# Fitting a nanobody to an acidic sheet on a Marseillevirus protein

The site on this DUF5858 domain-containing protein, from an unclassified Marseillevirus, poses a mixed chemical problem. It is mostly β-strand, with valines and a tryptophan set among glutamates and other polar residues. A binder has to cover the greasy patches without stripping water from charged groups and leaving them unpartnered.

Target sequence: MFRVTQNIHFHLPDSDITIPFVFTKKEEVQEFCKFCDALFEDSEYVFEWEEESSGNVFSLNADVDTLVITVHNKTGLSVEWRLDVSRSVKRSFKGAKNNISKFLE

Starting nanobody: QVQLVESGGGLVQAGGSLRLSCAASGNSFLIYIMGWYRQTPGSQRELVATIDRLDFDNAGNTNYVDSVKGRFTISGDNAKNTVYLQMSSLKPEDTAVYYCNLVRPDRVRGRNYNYWGQGTQVTVSS

Here is the predicted structure of the unmutated complex.
């Protein structure tokens, strides 16, 4: 069964956070990589997926300056992080893309 | 393109029931709100009910206008990309064109993208 977990660490001015992204389909990994490339190119991109085991829905929504990460759970609760697209944020995604792209071979 | 197609309207006696359906197609997003509005001639569209797409299974984030609370129920079916409005204890003042709405919030860009169906007539006779 295909299953990839990528813990992404963000060093932010107010706090450090870690968000575990779980992918159970190669198509999700492919789309995550496309999101990363759009982020590196300062392009707008939205990638949303449902994590099958939890029913959580993830959203990565970016433009040139801003990334919003949202997690909705089955009980109707949601958490949102609004990040400035800094060099540090891009570096976190670059590391994640490098790690995860190996599973597409 | 997002397309919304309503069905289930018609003529019904006061006290009766109708079930409206709205099928959505061409939408690739998972985070959005669907709802029903109604309009009589010469008036603005009035909110009737909304439901968050992620709560189709538990109805946790439903909203109703006060005049329909206890009489109307909004629900959804993720497999069919369809939202329903179950209308009970209908009154002549519920007579209106009912419109399906889908709102996709974009919190990065600070906007809402709205999509509307063509409407379905509900007529409640006394």
């Amino acid at each position: 069964m295909f299953r990839v977990t990528q813990n992404i660490h963000f060093h932010l001015p107010d706090s450090d956070i870690t968000i575990p992204f779980v992918f159970t389909k190669k198509e999700e990994v492919q789309e995550f990589c496309k999101f990363c490339d759009a982020l590196f190119e300062d392009s707008e991109y939205v990638f949303e997926w449902e994590e099958e085991s939890s029913g959580n829905v993830f959203s990565l929504n970016a433009d040139v300056d801003t990334l919003v990460i949202t997690v909705h759970n089955k009980t109707g609760l949601s958490v949102e992080w609004r990040l400035d697209v800094s060099r540090s944020v891009k570096r976190s995604f670059k590391g994640a893309k490098n790690n995860i792209s190996k599973f597409l071979e | 393109q997002v397309q919304l197609v309503e069905s289930g309207g018609g003529l019904v006696q006061a006290g009766g029931s109708l079930r409206l359906s709205c099928a959505a197609s061409g939408n690739s997003f998972l985070i959005y709100i669907m709802g029903w509005y109604r309009q009589t001639p010469g008036s603005q569209r009035e909110l009737v009910a909304t439901i968050d797409r992620l709560d189709f299974d538990n109805a946790g984030n439903t909203n109703y206008v006060d005049s329909v609370k206890g009489r109307f129920t909004i629900s959804g079916d993720n497999a069919k990309n369809t939202v329903y409005l179950q209308m009970s204890s209908l009154k002549p003042e519920d007579t209106a064109v009912y419109y399906c709405n889908l709102v996709r919030p974009d919190r990065v860009r600070g906007r809402n993208y709205n999509y509307w169906g063509q409407g379905t007539q509900v007529t409640v006779s006394s």

All structures and outcomes here are computed, not measured, and real binding may differ. Numbering is sequential along each chain and follows no antibody scheme.

At the start, the binder's CDR1 sits around target Glu48, CDR2 reaches target Val57 and His72, and CDR3 pairs its arginines with target Glu44 and Glu80. Each variant is made from the current lead and compared with it.

## 1. I31L

If the binder is given I31L, it will likely bind the target about as before. In CDR1, leucine keeps the backbone hydrogen bond to target Glu48 and the packing against Glu48 and His72. It gains target Val57 while binder Leu54 loses it, apparently an even trade. Ile31 stays.

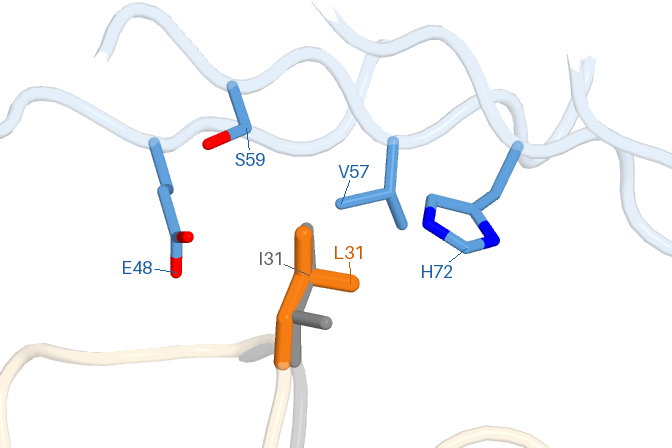
I31L beside target Glu48, Val57, Ser59 and His72, with the old side chain gray, the new one orange and target residues blue. Each close-up shows one of several predicted models, with close polar atoms joined by dashes; the text counts only contacts that most of the models share.

## 2. Y32F

With Y32F, this binder is predicted to grip the target about the same. Neither ring makes lasting contact with the target from this CDR1 position, so the hydroxyl seems dispensable. Tyr32 stays.

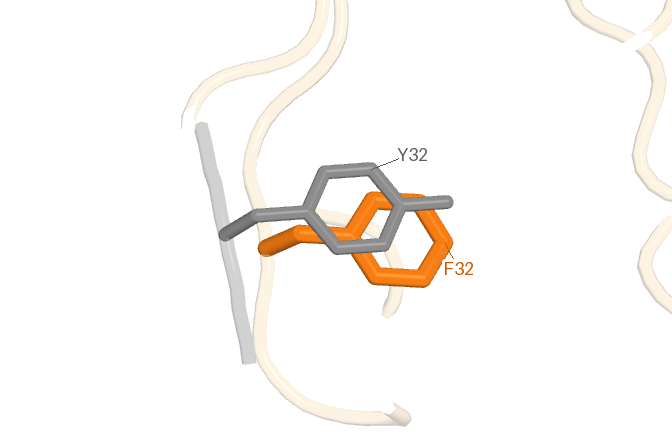
Y32F, with no target residue close enough to draw.

## 3. F29R

Should F29R be adopted, the target is expected to be held more tightly. The CDR1 phenylalanine rests against target Val46; arginine keeps that contact and extends to Glu48. Its aliphatic stem probably stands in for the ring while its charge suits the acidic surroundings. This becomes the current lead.

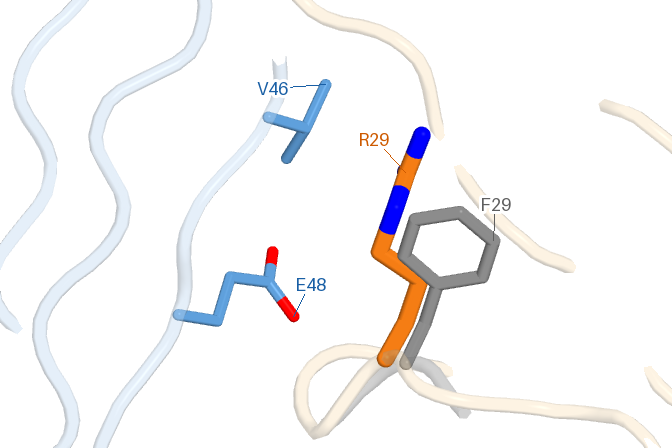
F29R beside target Val46 and Glu48.

## 4. R29Q, R107N and V108W

As for R29Q, R107N and V108W together, the binder ends up with far worse predicted binding. In the lead, binder Arg29 lies against target Val46 and Glu48. In CDR3, Arg107 forms a salt bridge with target Glu80, and Val108 nestles among target Asn61, Asp63, Thr66 and Val68. The variant cannot be placed reliably and is dropped. Lost charge and added bulk are both plausible causes.

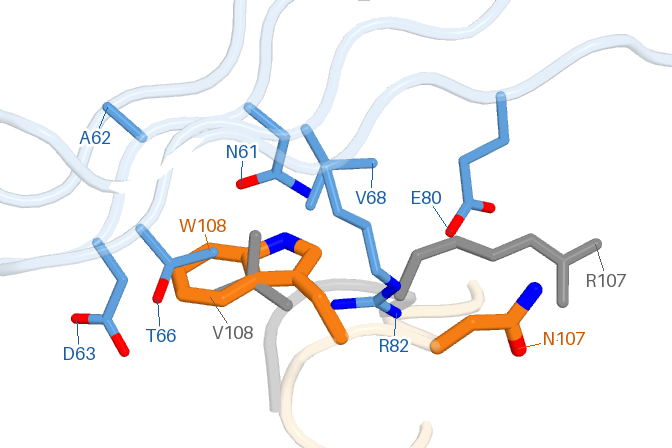
V108W and R107N near target Asn61, Asp63, Val68, Glu80 and Arg82.

## 5. I31T

The I31T variant is one to drop, as it is predicted to bind far worse. Binder Ile31 fits against target Glu48, Val57 and His72. Threonine is similarly branched but smaller and polar, and its complex is uncertain, suggesting that the hydrophobic surface matters.

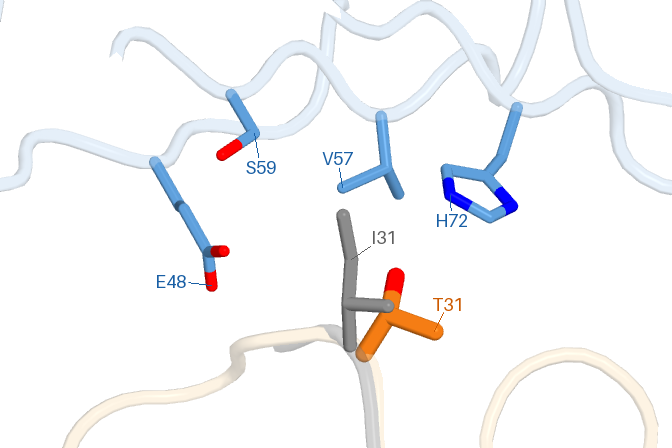
I31T laid onto the earlier pose, with target Glu48, Val57, Ser59 and His72.

## 6. N58F, D106Y and R107L

The combined N58F, D106Y and R107L change badly hurts predicted binding. Binder Asn58, in CDR2, only grazes target Lys74, whereas binder Asp106 hydrogen-bonds to target Asn61 and binder Arg107 pairs with target Glu80. Greasier side chains may suit these polar partners poorly, but no dependable arrangement emerges and no single substitution can be blamed. The lead stands.

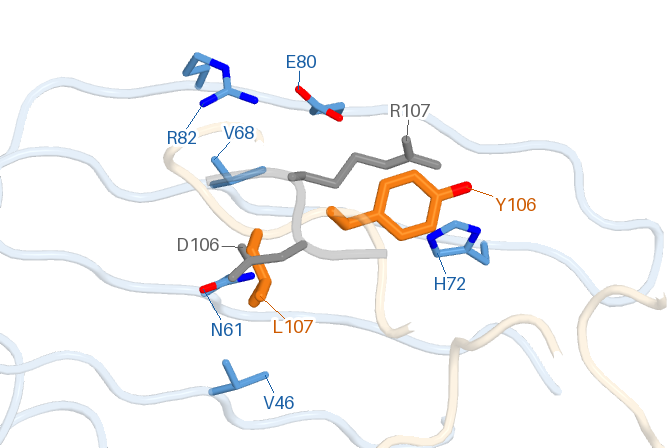
R107L and D106Y near target Val46, Asn61, Val68, His72, Glu80 and Arg82.

## 7. L30H

If the binder is given L30H, it will likely bind far worse. Leu30 in CDR1 lies against target Glu48, Trp49 and Val57, with a backbone hydrogen bond to Glu48. Histidine leaves the binder's position in doubt, perhaps because a flat, polar ring fits this patch poorly. Leucine stays.

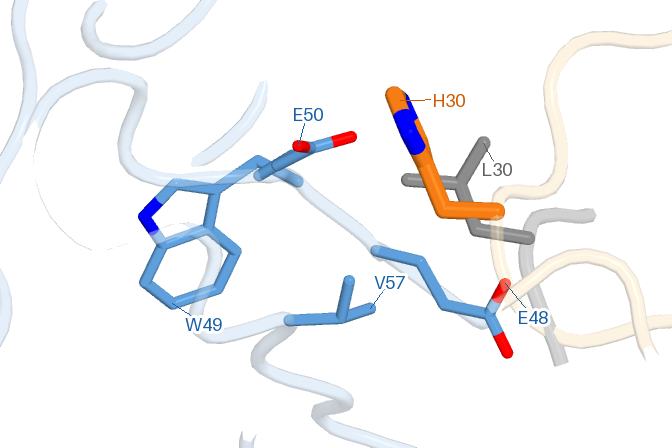
L30H beside target Glu48, Trp49, Glu50 and Val57.

## 8. I31R

With I31R, this binder is expected to grip the target far worse. Target Glu48 might seem to invite a cation, but binder Ile31 also covers target Val57 and His72, where a long, charged side chain probably fits badly. No convincing complex emerges, and the lead stands.

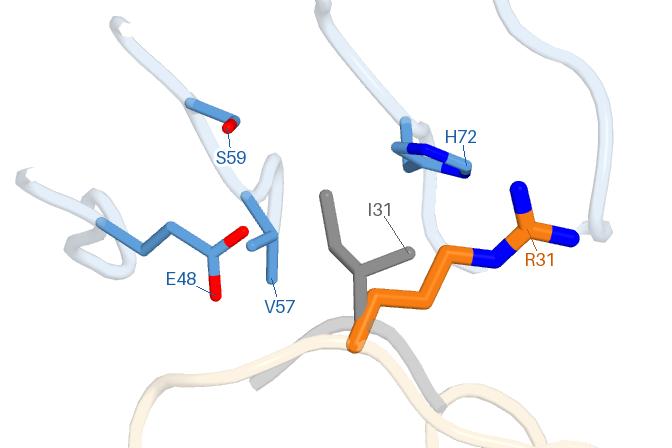
I31R laid onto the earlier pose, with target Glu48, Val57, Ser59 and His72.

## 9. I31K, R107A and R109T

Should I31K, R107A and R109T be adopted, the target will likely be held far more weakly. They put charge at the binder's hydrophobic position 31 and remove the CDR3 arginines that pair with target Glu80 and Glu44. Any of these could contribute, and the new geometry is too uncertain to interpret. None is kept.

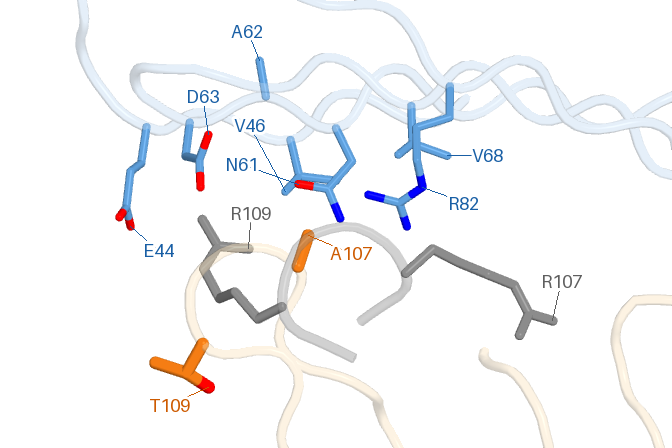
R109T and R107A laid onto the earlier pose, near target Glu44, Asn61, Asp63, Val68 and Arg82.

## 10. L54I, R107Y and R109N

As for L54I, R107Y and R109N, the binder ends up binding worse in the prediction. The same arginines go, and CDR2 changes shape where Leu54 meets target Val57 and His72. Lost salt bridges are a reasonable suspect, though the substitutions are confounded and the placement is unreliable. The lead is unchanged.

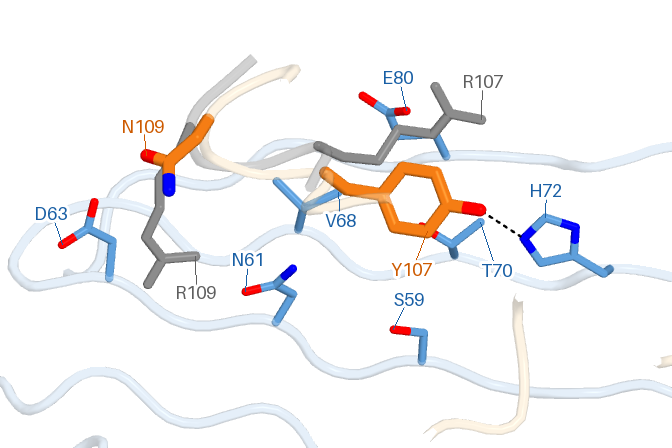
R107Y and R109N near target Asn61, Asp63, Val68, Thr70 and Glu80.

## 11. D106N

The D106N variant is a keeper, predicted to bind better. Asp106 in CDR3 hydrogen-bonds to target Asn61; asparagine bonds to target Glu44 and Asp63 instead. Replacing a carboxylate with a neutral hydrogen-bond donor plausibly relieves repulsion from these acids.

The rest of the loop adjusts in this new lead. Binder Arg107 gains a backbone hydrogen bond to target Asn61, binder Arg109 moves its salt bridge from target Glu44 to Asp63, and binder Tyr113 hydrogen-bonds to Glu44.

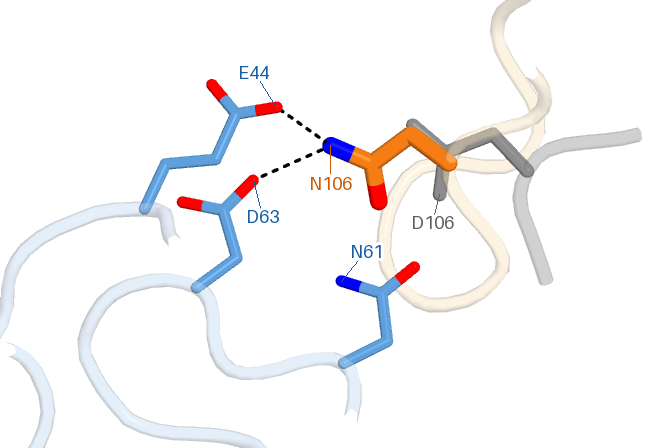
D106N beside target Glu44, Asn61 and Asp63.

## 12. R107T, R109Y and Y113H

The R107T, R109Y and Y113H change sharply hurts predicted binding. It replaces the CDR3 side chains that engage target Glu80, Asp63 and Glu44, respectively, and the binder no longer settles into a clear position. Disruption of that polar network is a likely cause, with each substitution's share unknown. The lead stands.

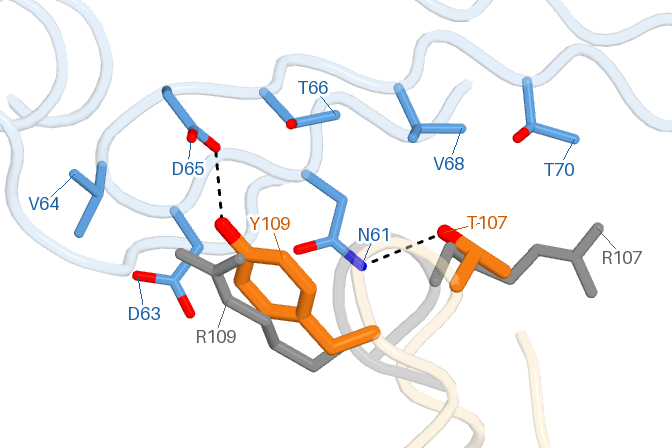
R107T and R109Y near target Asn61, Asp63, Thr66, Val68 and Thr70.

## 13. I31G

If the binder is given I31G, it will likely bind far worse. Glycine could in principle keep the backbone hydrogen bond to target Glu48, but it has nothing to lay against target Val57 and His72 and may loosen CDR1. The complex is poorly defined, and Ile31 stays.

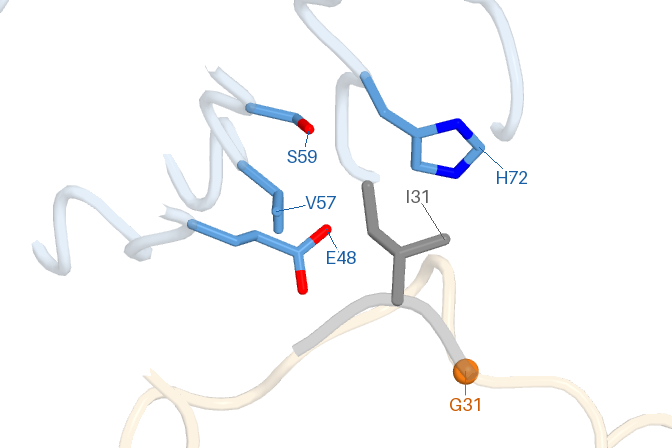
I31G beside target Glu48, Val57, Ser59 and His72.

## 14. N106G

With N106G, this binder is predicted to grip the target far worse. The amide that bonds to target Glu44 and Asp63 disappears, and CDR3 may become more flexible. Either could explain why no trustworthy pose is found. Asn106 stays.

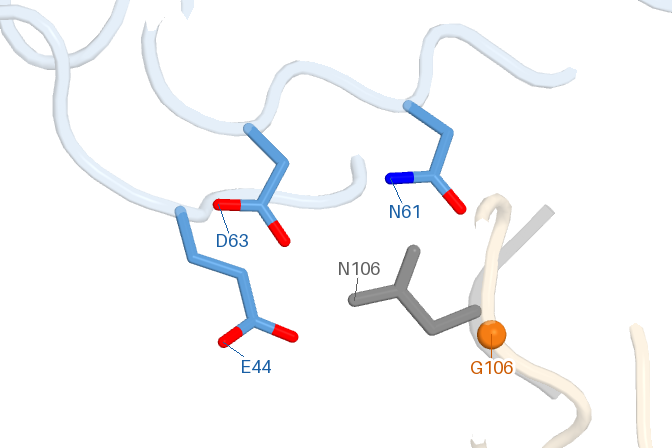
N106G laid onto the earlier pose, with target Glu44, Asn61 and Asp63.

## 15. R107K

Should R107K be adopted, the target is expected to be held about equally tightly. Lysine reproduces the salt bridge with target Glu80, the packing against Val68 and the backbone hydrogen bonds to Asn61 and Arg82. A long cation therefore seems sufficient here. The lead keeps arginine.

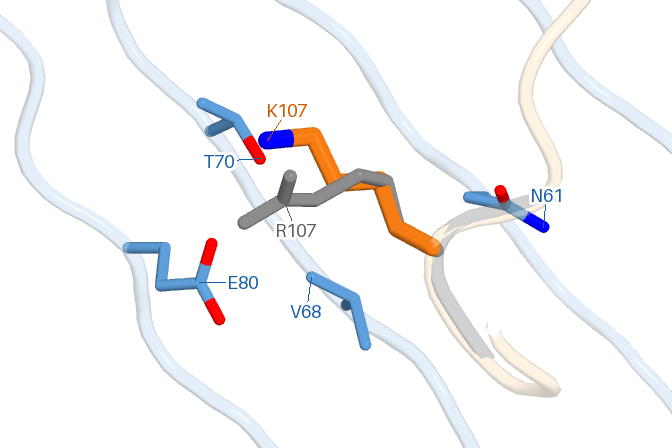
R107K beside target Asn61, Val68, Thr70 and Glu80.

## 16. S28R, L30I and Y113E

As for S28R, L30I and Y113E, the binder ends up with better predicted binding, and all three enter the current lead. In CDR1, Ser28 has no regular partner, whereas Arg28 forms a salt bridge with Glu31 on a target helix. Binder Ile30 preserves leucine's contacts with target Glu48, Trp49 and Val57.

Binder Glu113 gives up tyrosine's contact with target Glu44, and binder Asn106 loses its bond to target Asp63. The new salt bridge may outweigh these losses, but no variant isolates it.

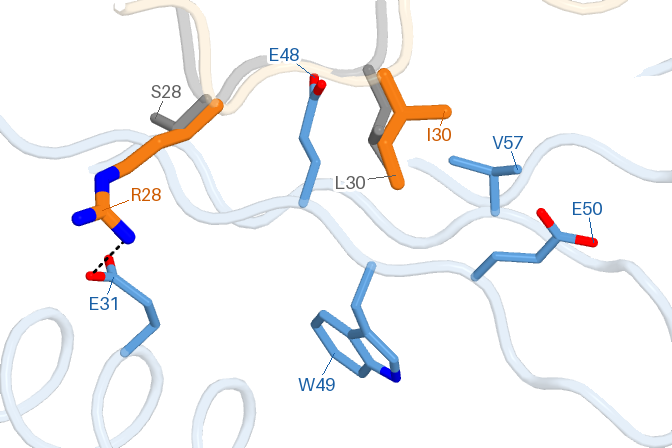
L30I and S28R near target Glu31, Glu48, Trp49, Glu50 and Val57.

## 17. R111K

The R111K variant is dropped, with far worse predicted binding. Neither side chain engages the target consistently from this CDR3 position, yet the binder shifts on the target. The contacts do not explain the loss.

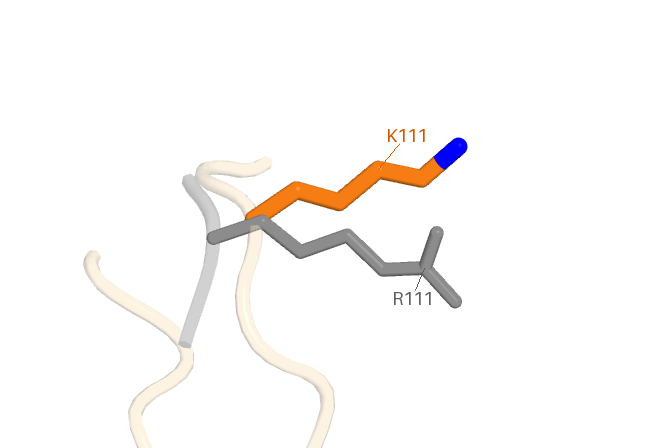
R111K, with the old binder laid onto the new pose and no target residue close enough to draw.

## 18. D57G

The D57G change is roughly neutral for predicted binding. This CDR2 position makes no persistent target contact with either residue. Elsewhere, binder Arg107 gains a hydrogen bond and packing with target Thr70, while binder Val108 trades target Val68 for Ala62, with no evident net benefit. Asp57 stays.

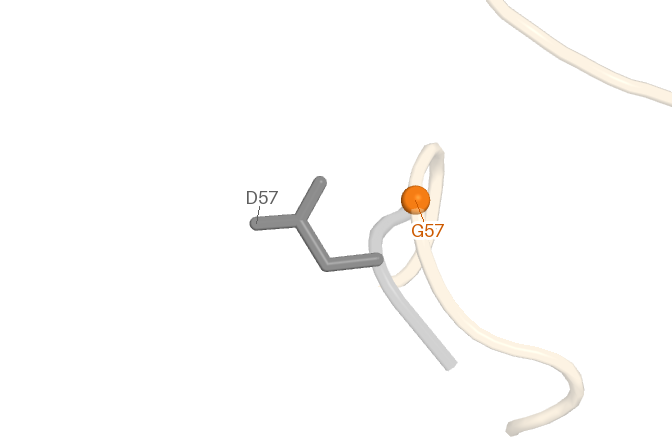
D57G, with no target residue close enough to draw.

## The final design and what this target wants

The best design is variant 16, carrying S28R, F29R, L30I, D106N and Y113E. It is predicted to bind far better than the starting nanobody, with moderate confidence in the modelled interface.

Final sequence: QVQLVESGGGLVQAGGSLRLSCAASGNRRIIYIMGWYRQTPGSQRELVATIDRLDFDNAGNTNYVDSVKGRFTISGDNAKNTVYLQMSSLKPEDTAVYYCNLVRPNRVRGRNENYWGQGTQVTVSS

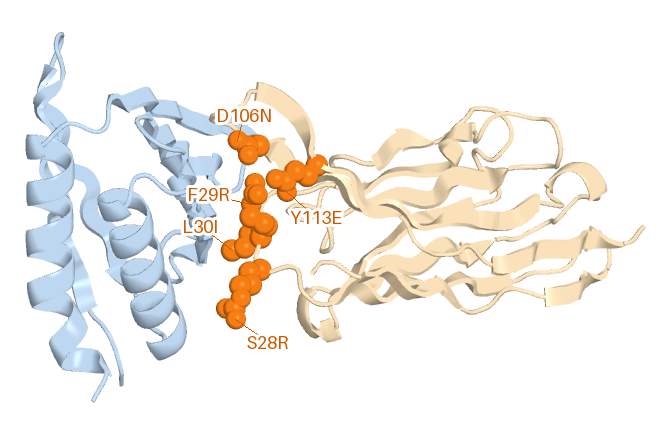
The final complex, with the target pale blue, the binder pale orange and side chains that differ from the start as orange spheres.

In CDR1, the predictions favor aliphatic side chains with positive charge beside them. Binder positions 30 and 31 accept leucine or isoleucine, which cover the patch around target Trp49 and Val57 while their backbones bond to Glu48. Arginine suits binder position 29, lying along target Val46 and, in the final model, forming a salt bridge with Glu48. Binder Arg28 reaches target Glu31, though its separate value is untested. From CDR2, Leu54 adds contact with target His72.

In CDR3, the favored pattern is arginine or lysine at 107 facing target Glu80, and asparagine over aspartate or glycine at 106, although Asn106 is not among the final model's steady contacts. Binder Val108 packs beside target Val68, with backbone bonds to target Asn61 and Arg82, and binder Arg109 pairs with target Asp63. Both seem worth keeping, but they are altered only in combinations.

The predictions argue against polar or charged residues or glycine at binder position 31, histidine at 30, and combinations that strip the positive charge from 107 or 109. They also favor leaving binder Arg111 alone, since even a conservative substitution without direct target contact can be costly.